How can a small protein cover a greasy surface while also satisfying the charges beside it? This site on a PNPLA domain-containing protein presents aromatic and aliphatic side chains next to loops rich in arginine and lysine, and a 91-residue helical minibinder has to accommodate both. All structures and outcomes here are computed predictions, and none has been checked by experiment.

Target sequence: MSQRALVVEGGAMRGIFAAGVLDAFLEKKHQDFDFAVGASAGSTNLIGYLAGNHGRSRQVITDHACRPDFINWSRFMSGGHLCDVHWLWHQSRIDVPLNLERHWQGNTSLWVVTTSIEDGAPRYFQTQPSNLDEVITASCSIPFAYRDFPKVAGHPMTDGGLADSIPVRWAYEQGARDITVVLSRPQGFRKRPSALTPLLKPWARDIPAFYEAMAKRTDVYNRALDFIDSPPDDCCLNVIAPPMHFPVNRLTTNVEKLQQGYQQGHRAGLQSLGVEKAVVG

Starting binder sequence: MSFEEMNFDQRVDRTEELIRELAALVKEVPELAGRFPPYVIAFIILWDDDKYDDNEDGAKTLAQMKNAIDVVIENFLPARDEVYRRKGILH

Here is the predicted structure of the unmutated complex.
Amino acid sequence: MSQRALVVEGGAMRGIFAAGVLDAFLEKKHQDFDFAVGASAGSTNLIGYLAGNHGRSRQVITDHACRPDFINWSRFMSGGHLCDVHWLWHQSRIDVPLNLERHWQGNTSLWVVTTSIEDGAPRYFQTQPSNLDEVITASCSIPFAYRDFPKVAGHPMTDGGLADSIPVRWAYEQGARDITVVLSRPQGFRKRPSALTPLLKPWARDIPAFYEAMAKRTDVYNRALDFIDSPPDDCCLNVIAPPMHFPVNRLTTNVEKLQQGYQQGHRAGLQSLGVEKAVVG
Amino acid sequence: MSFEEMNFDQRVDRTEELIRELAALVKEVPELAGRFPPYVIAFIILWDDDKYDDNEDGAKTLAQMKNAIDVVIENFLPARDEVYRRKGILH
């Protein structure tokens, strides 16, 4: 029996698109997945969806994530975090509680992707009550924007988007043959190789596997898109992606643009379920 | 032509030229690579993922990245000259 998977890409504030898609799924009770997997903002969108908290991700992204406690350039220039993911996760859990009991009692497991500092490889952690905060925080810890490498099970980790930003091949390898993929960028997007990697060598001399993960990140990302473009014959993909000229970037804090991105995601979610026709024009 | 007069693709190309110039300077004088603050590296990495977004926030990030790279290059050249004077390459 083939499994059904939900894969959600990260992308920091770009995650507002997936928040809209997943709220549409909740509204239409489209929740029959065997497992879900996500990296970074994909994982935080997924836990809210699996907890059944309609509108929670939208609220956190448009309020908490827009506060100077989260993204703070003055703090960054003074040696602190640019993106304080620990504050965002913990404060949002206080102010906008998750109905986690619904998730733990539900039929859909959640897997969260991190990147191991020690070997540069992806790690896939099934969330449990005992590890949720640890795994989510580590998965969202964008290198250098968050100044620490949080430990998971005693091992230093960084953002899962380095090693497997769109974990669709992993989902297939776990037995999924019906995969829904929610992207953070328009279809047809490809990352360019970066000339930036040599600038990392002095800081990465004691963590060479992290350097290699940074050097490979664009190729890893584009290979996931290659899988989406040409999946195995036994795999059915439902791909949901932002429209061209999507107004939200990784660090967008303009609430009006975020609300526009949310509405575009919500519409795309309804269209994927056959509930709403595409806008002409 | 000034950066502000360029279209989006031209601004991307100009910023990539500056990144390659900085990488070449670091290769020329590797002793100086460790002097750059980690936050400059993180900003450049975050920008590299976003610079292909032809929208208002992408244009703002591209301008911020270009300005940061200019400042780093401007500081690198005197530091390079000082290294060369200590080695007897410059007078």

Each design makes substitutions in the best binder so far, called the reference, and is compared with it. The starting binder is the first reference.

## Design 1: positions 43, 46 and 49

What does Phe43→Met + Leu46→Phe + Asp49→Lys do to the binder's second helix? Phe43 rests on target Trp73, Leu46 only grazes the target, and Asp49 forms salt bridges with target Lys191 and Arg250.

Result: Predicted affinity decreases, and the reference stays. No reliable pose emerges. A lysine facing positive residues is a plausible cause, though the other substitutions may contribute.

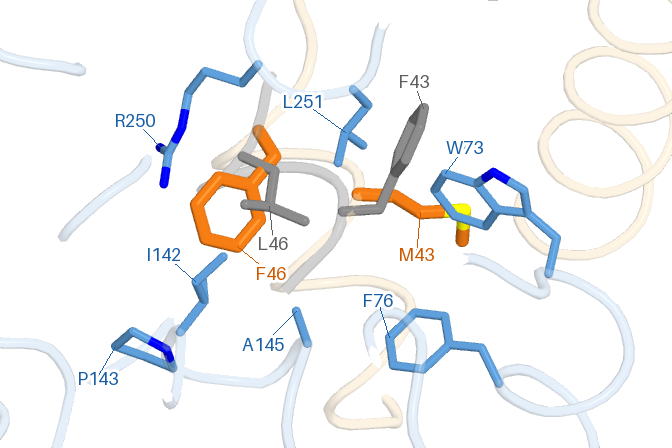
Leu46→Phe and Phe43→Met near target Trp73, Ile142 and Leu251, with old side chains gray, new ones orange and target residues blue. Only one of the repeated predictions is pictured each time, with dashes for its possible hydrogen bonds; the text goes by what most predictions agree on, which may be fewer bonds.

## Design 2: positions 20 and 48

Binder Arg20 brushes target Ala195, while binder Asp48 hydrogen-bonds to target Ser194, touches Leu196 and pairs with Arg217. How does Arg20→Met + Asp48→Thr fare?

Result: This design is inferior by the score and is set aside. Its placement on the target is uncertain, but neutral threonine cannot form the salt bridge, which may account for the loss.

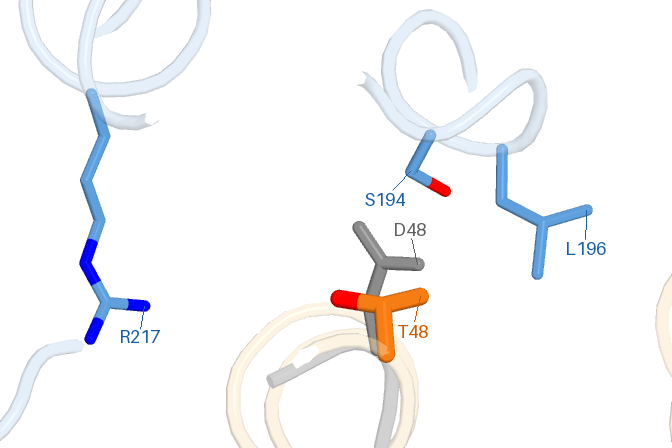
Asp48→Thr beside target Ser194, Leu196 and Arg217.

## Design 3: positions 12 and 55

What follows from adding two aromatic rings with Val12→Tyr + Asn55→Phe? Val12 scarcely reaches target Arg192. Asn55, in a binder loop, hydrogen-bonds to target Asn249 and the Phe246 backbone.

Result: The reference holds, as predicted affinity decreases. The new contacts cannot be modelled with confidence. Phenylalanine's side chain cannot make hydrogen bonds, so the loop may lose an anchor.

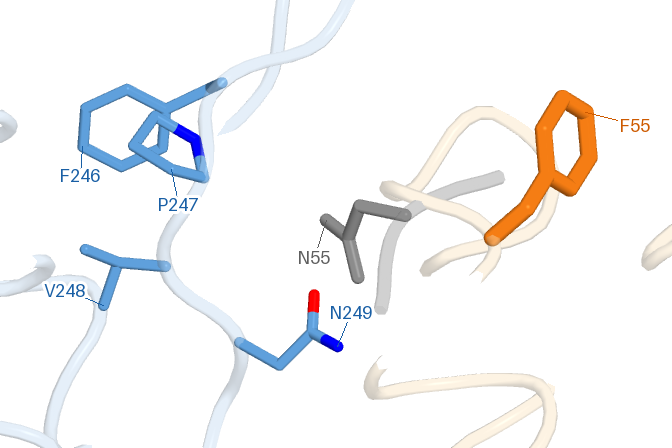
Asn55→Phe, overlaid on the earlier design's pose, with target Phe246, Pro247, Val248 and Asn249.

## Design 4: positions 43, 47 and 65

Binder Phe43 lies against target Trp73, whereas Trp47 in the same binder helix and Met65 in the third have no steady target partner. What happens with Phe43→Leu + Trp47→Tyr + Met65→Leu?

Result: Predicted affinity increases greatly, and this becomes the reference. Leu43 still meets target Trp73, Tyr47 grazes target Leu196, and Leu65 makes no steady contact. The pose shifts, bringing binder Glu16 and Arg20 to target Ala195 while some nonpolar contacts disappear. Smaller side chains may let the helices settle better, but the contacts do not explain so large a gain.

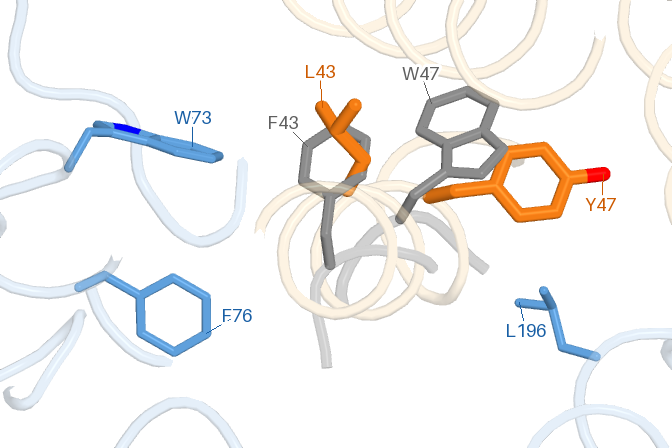
Phe43→Leu and Trp47→Tyr with target Trp73, Phe76 and Leu196.

## Design 5: positions 16, 47 and 53

How does Glu16→Ser + Tyr47→Trp + Asp53→Glu compare? Glu16 hydrogen-bonds to the backbone of target Ala195, and Tyr47 lightly touches target Leu196. Asp53, in the binder loop, bridges target Arg14 and Arg185.

Result: It is far inferior by the score, yields no dependable pose and is dropped. Restoring the bulky tryptophan, removing a hydrogen bond or lengthening a well-placed acid could each be responsible.

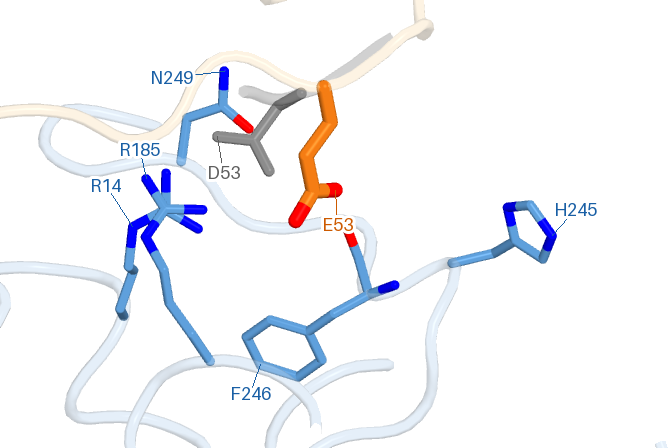
Asp53→Glu, overlaid on the earlier design's pose, with target Arg14, Arg185 and Asn249.

## Design 6: positions 37 and 44

In the binder's second helix, Pro37 has no steady target contact and Ile44 sits against target Leu196. What does Pro37→Leu + Ile44→Val change?

Result: The design is superior by the score, and both substitutions carry forward. Leu37 reaches target Trp203, Val44 retains target Leu196, and a shift in pose brings binder Glu16 and Arg20 onto that leucine too. Covering the tryptophan probably helps, although neither substitution is tested alone.

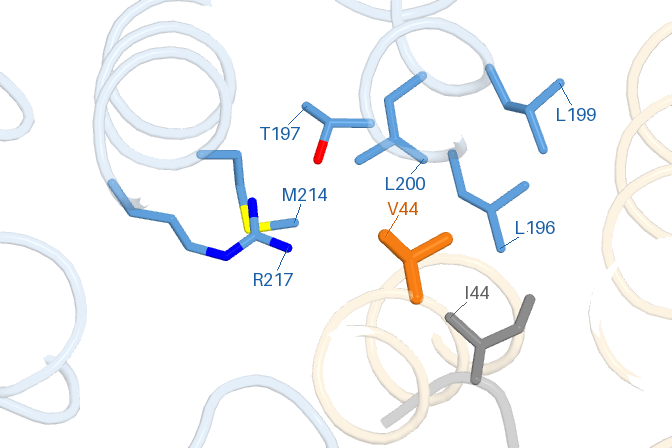
Ile44→Val among target Leu196, Leu199, Leu200 and Met214.

## Design 7: positions 50 and 57

What is the effect of removing one acid and lengthening another with Asp50→Leu + Asp57→Glu? Asp50 now pairs with target Arg250. Asp57, in the binder's third helix, hydrogen-bonds to target Thr252 and pairs with Lys257.

Result: Predicted affinity increases, giving a new reference. Leu50 touches target Asn249, while Glu57 makes a backbone hydrogen bond to that residue and lies along target Thr252 and Lys257. Binder Asp49 exchanges its bridge to target Lys191 for bridges to Arg14 and Arg185. This rearrangement may outweigh the charge pairs given up.

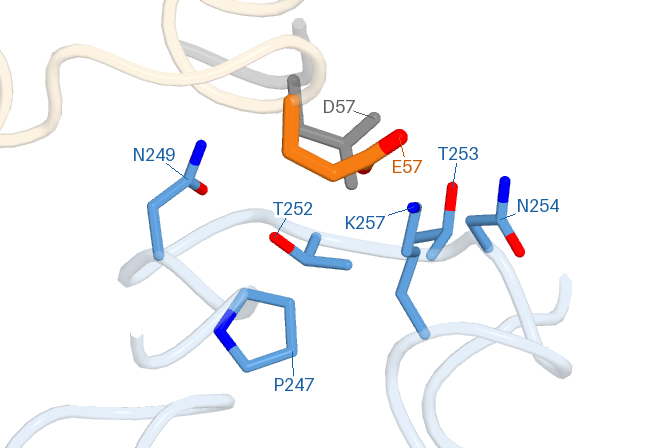
Asp57→Glu with target Asn249, Thr252 and Lys257.

## Design 8: positions 48 and 52

Binder Asp48 engages target Ser194 and Arg217. Binder Tyr52 rests on target Arg185, Phe189 and Arg192, hydrogen-bonding to the last one's backbone. Where does Asp48→Trp + Tyr52→Ile rank?

Result: It is inferior by the score and is not kept. Trp48 contacts several target residues but forfeits the salt bridge, Ile52 has no steady partner, and binder Asp49 leaves target Arg14 and Arg185 for Lys191 and Arg217. Added bulk seems not to repay the lost interactions.

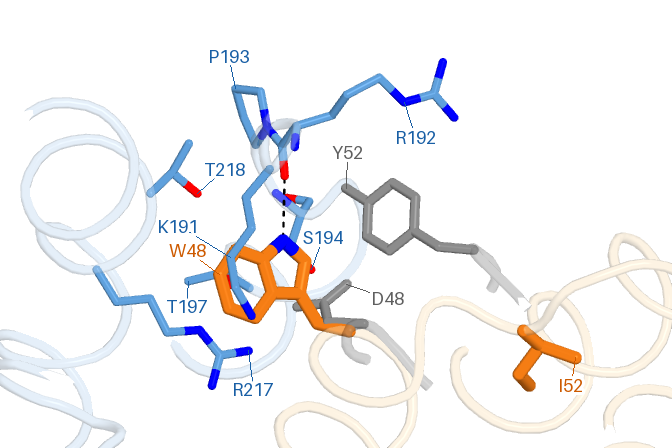
Asp48→Trp + Tyr52→Ile near target Lys191, Arg192, Ser194 and Arg217.

## Design 9: positions 38, 52 and 57

What about Pro38→Glu + Tyr52→Gln + Glu57→Ala? Pro38 touches target Phe144, Tyr52 covers the target loop around Phe189, and Glu57 meets target Asn249, Thr252 and Lys257.

Result: Predicted affinity decreases, leaving the reference in place. Glu38 gains a bridge to target Arg147, and Gln52 keeps the bond to the target Arg192 backbone. However, Ala57 hardly reaches the target, and binder Glu56 loses its bridge to target Lys257. A looser third helix may be the cost.

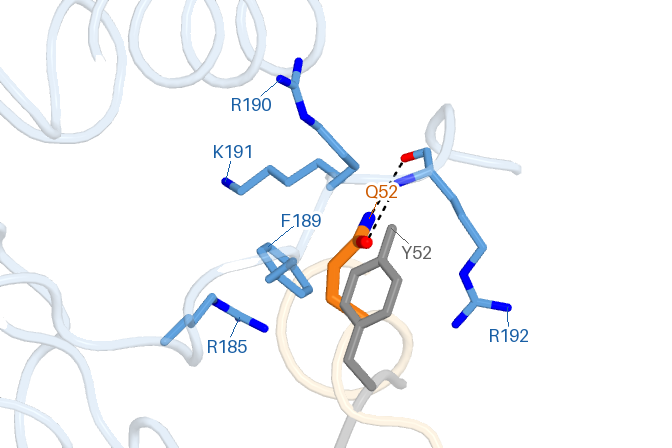
Tyr52→Gln with target Phe189, Lys191 and Arg192.

## Design 10: positions 39 and 58

Binder Tyr39 lies on target Phe76 and Met77 and hydrogen-bonds to their backbones and that of Gly79. Binder Gly58 skims target Asn249. What comes of Tyr39→Gln + Gly58→Asn?

Result: Predicted affinity is essentially unchanged, so the reference stays. Gln39 preserves the bonds to target Phe76 and Met77, and Asn58 adds one to target Asn249. Gains and losses appear to balance.

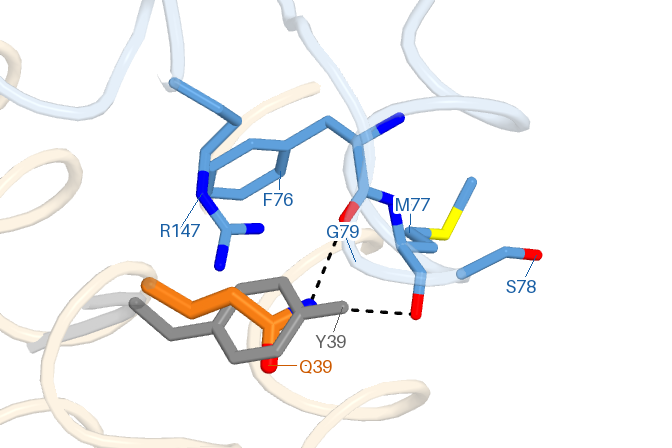
Tyr39→Gln beside target Phe76, Met77 and Gly79.

## Design 11: positions 37 and 52

How does the interface respond to Leu37→Met + Tyr52→Glu? Leu37 contacts target Trp203, and Tyr52 leans on target Arg185, Phe189 and Arg192.

Result: The design is about level by the score and is not adopted. Met37 still covers the tryptophan. Glu52 retains target Phe189 and the backbone bond to Arg192, and a new salt bridge to that arginine may compensate for the missing ring.

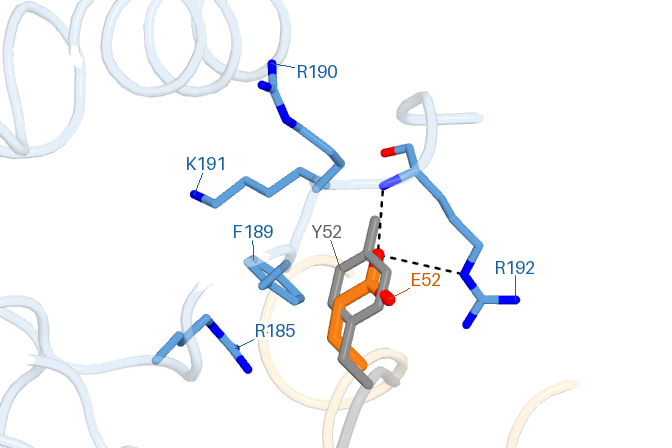
Tyr52→Glu with target Arg185, Phe189 and Arg192.

## Design 12: positions 26 and 42

Val26, in the binder's first helix, touches target Trp203, and Ala42, in its second, meets target Phe76 and Phe144. What does enlarging both with Val26→Phe + Ala42→Met do?

Result: Predicted affinity decreases, and neither substitution is retained. Phe26 stays on the tryptophan and Met42 additionally reaches target Leu82 and Ala145, but binder Lys27 loses target Pro202 and Trp203, and binder Arg20 loses target Leu199. The extra volume may displace the first helix.

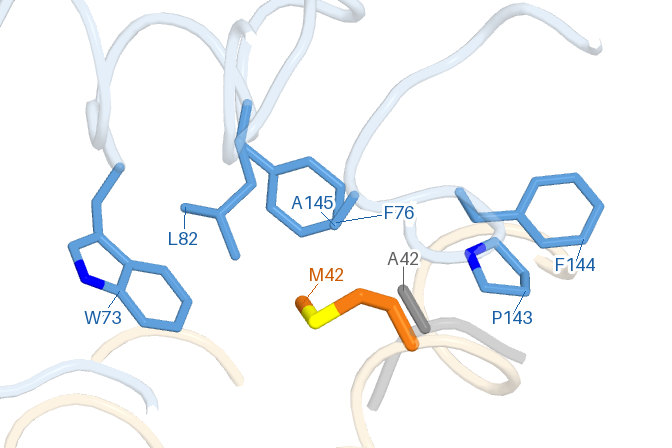
Ala42→Met among target Phe76, Leu82, Phe144 and Ala145.

## Design 13: positions 39 and 65

What results from Tyr39→Gln + Leu65→Met? Tyr39 bonds to the target backbone around Phe76, and Leu65 now rests on target Trp73.

Result: By the score there is little difference, and the reference remains. Gln39 behaves as in design 10, and Met65 keeps the tryptophan contact. This suggests that Met65→Leu is not the main source of design 4's gain, although the pose has since moved.

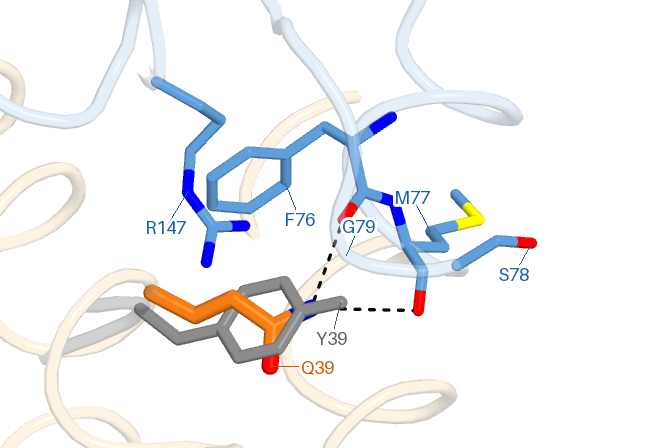
Tyr39→Gln with target Phe76, Met77 and Arg147.

## Design 14: positions 46, 47 and 51

Binder Leu46 grazes target Leu82 and Leu251, binder Tyr47 lies on target Leu196, and binder Lys51 sits near the like charge of target Arg192. How does Leu46→Ile + Tyr47→Phe + Lys51→Arg perform?

Result: Predicted affinity holds roughly steady, and the reference is kept. Each new residue has its predecessor's partners, suggesting that the tyrosine hydroxyl matters little and that any repulsion persists.

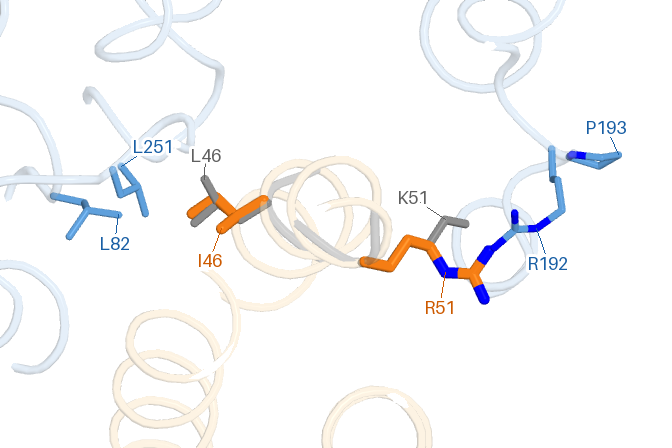
Lys51→Arg and Leu46→Ile with target Leu82, Arg192 and Leu251.

## What the target wants

Design 7 is the best overall, far superior to the start by the score. It carries Pro37→Leu + Phe43→Leu + Ile44→Val + Trp47→Tyr + Asp50→Leu + Asp57→Glu + Met65→Leu.

Final binder sequence: MSFEEMNFDQRVDRTEELIRELAALVKEVPELAGRFLPYVIALVILYDDLKYDDNEEGAKTLAQLKNAIDVVIENFLPARDEVYRRKGILH

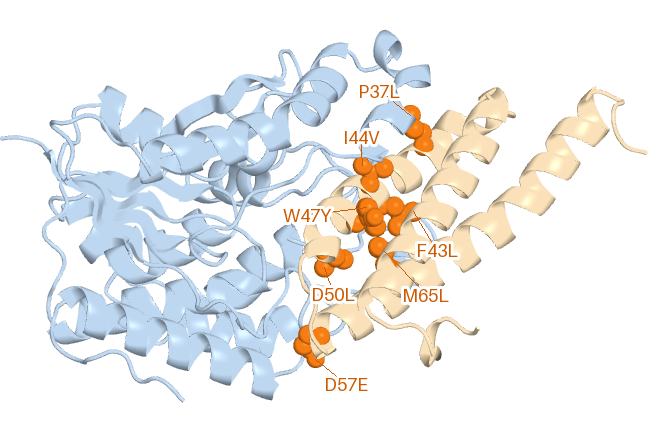
The final complex, with the target pale blue, the binder pale orange and side chains that differ from the start as orange spheres.

The predictions favor modestly sized nonpolar side chains on the greasy surface: binder Leu37 on target Trp203, binder Ile41 and Ala42 on target Phe144, binder Val44 on target Leu196, and binder Leu65 on target Trp73. Methionine appears acceptable at binder positions 37 and 65, and either tyrosine or phenylalanine at 47.

Facing the target's positive charges, they favor binder aspartates at 48, 49 and 53 and glutamates at 56 and 57. Binder positions 39, 52 and 55 supply hydrogen bonds to the target backbone, with tyrosine or glutamine suiting 39, tyrosine or glutamate 52, and asparagine 55.

Because substitutions come in groups, the cautions are inferences. The predictions favor binders that avoid removing or reversing the charges at 48 and 49, trimming 57 to alanine, placing purely nonpolar side chains at 52 or 55, restoring tryptophan at 47, or enlarging 26 and 42 together.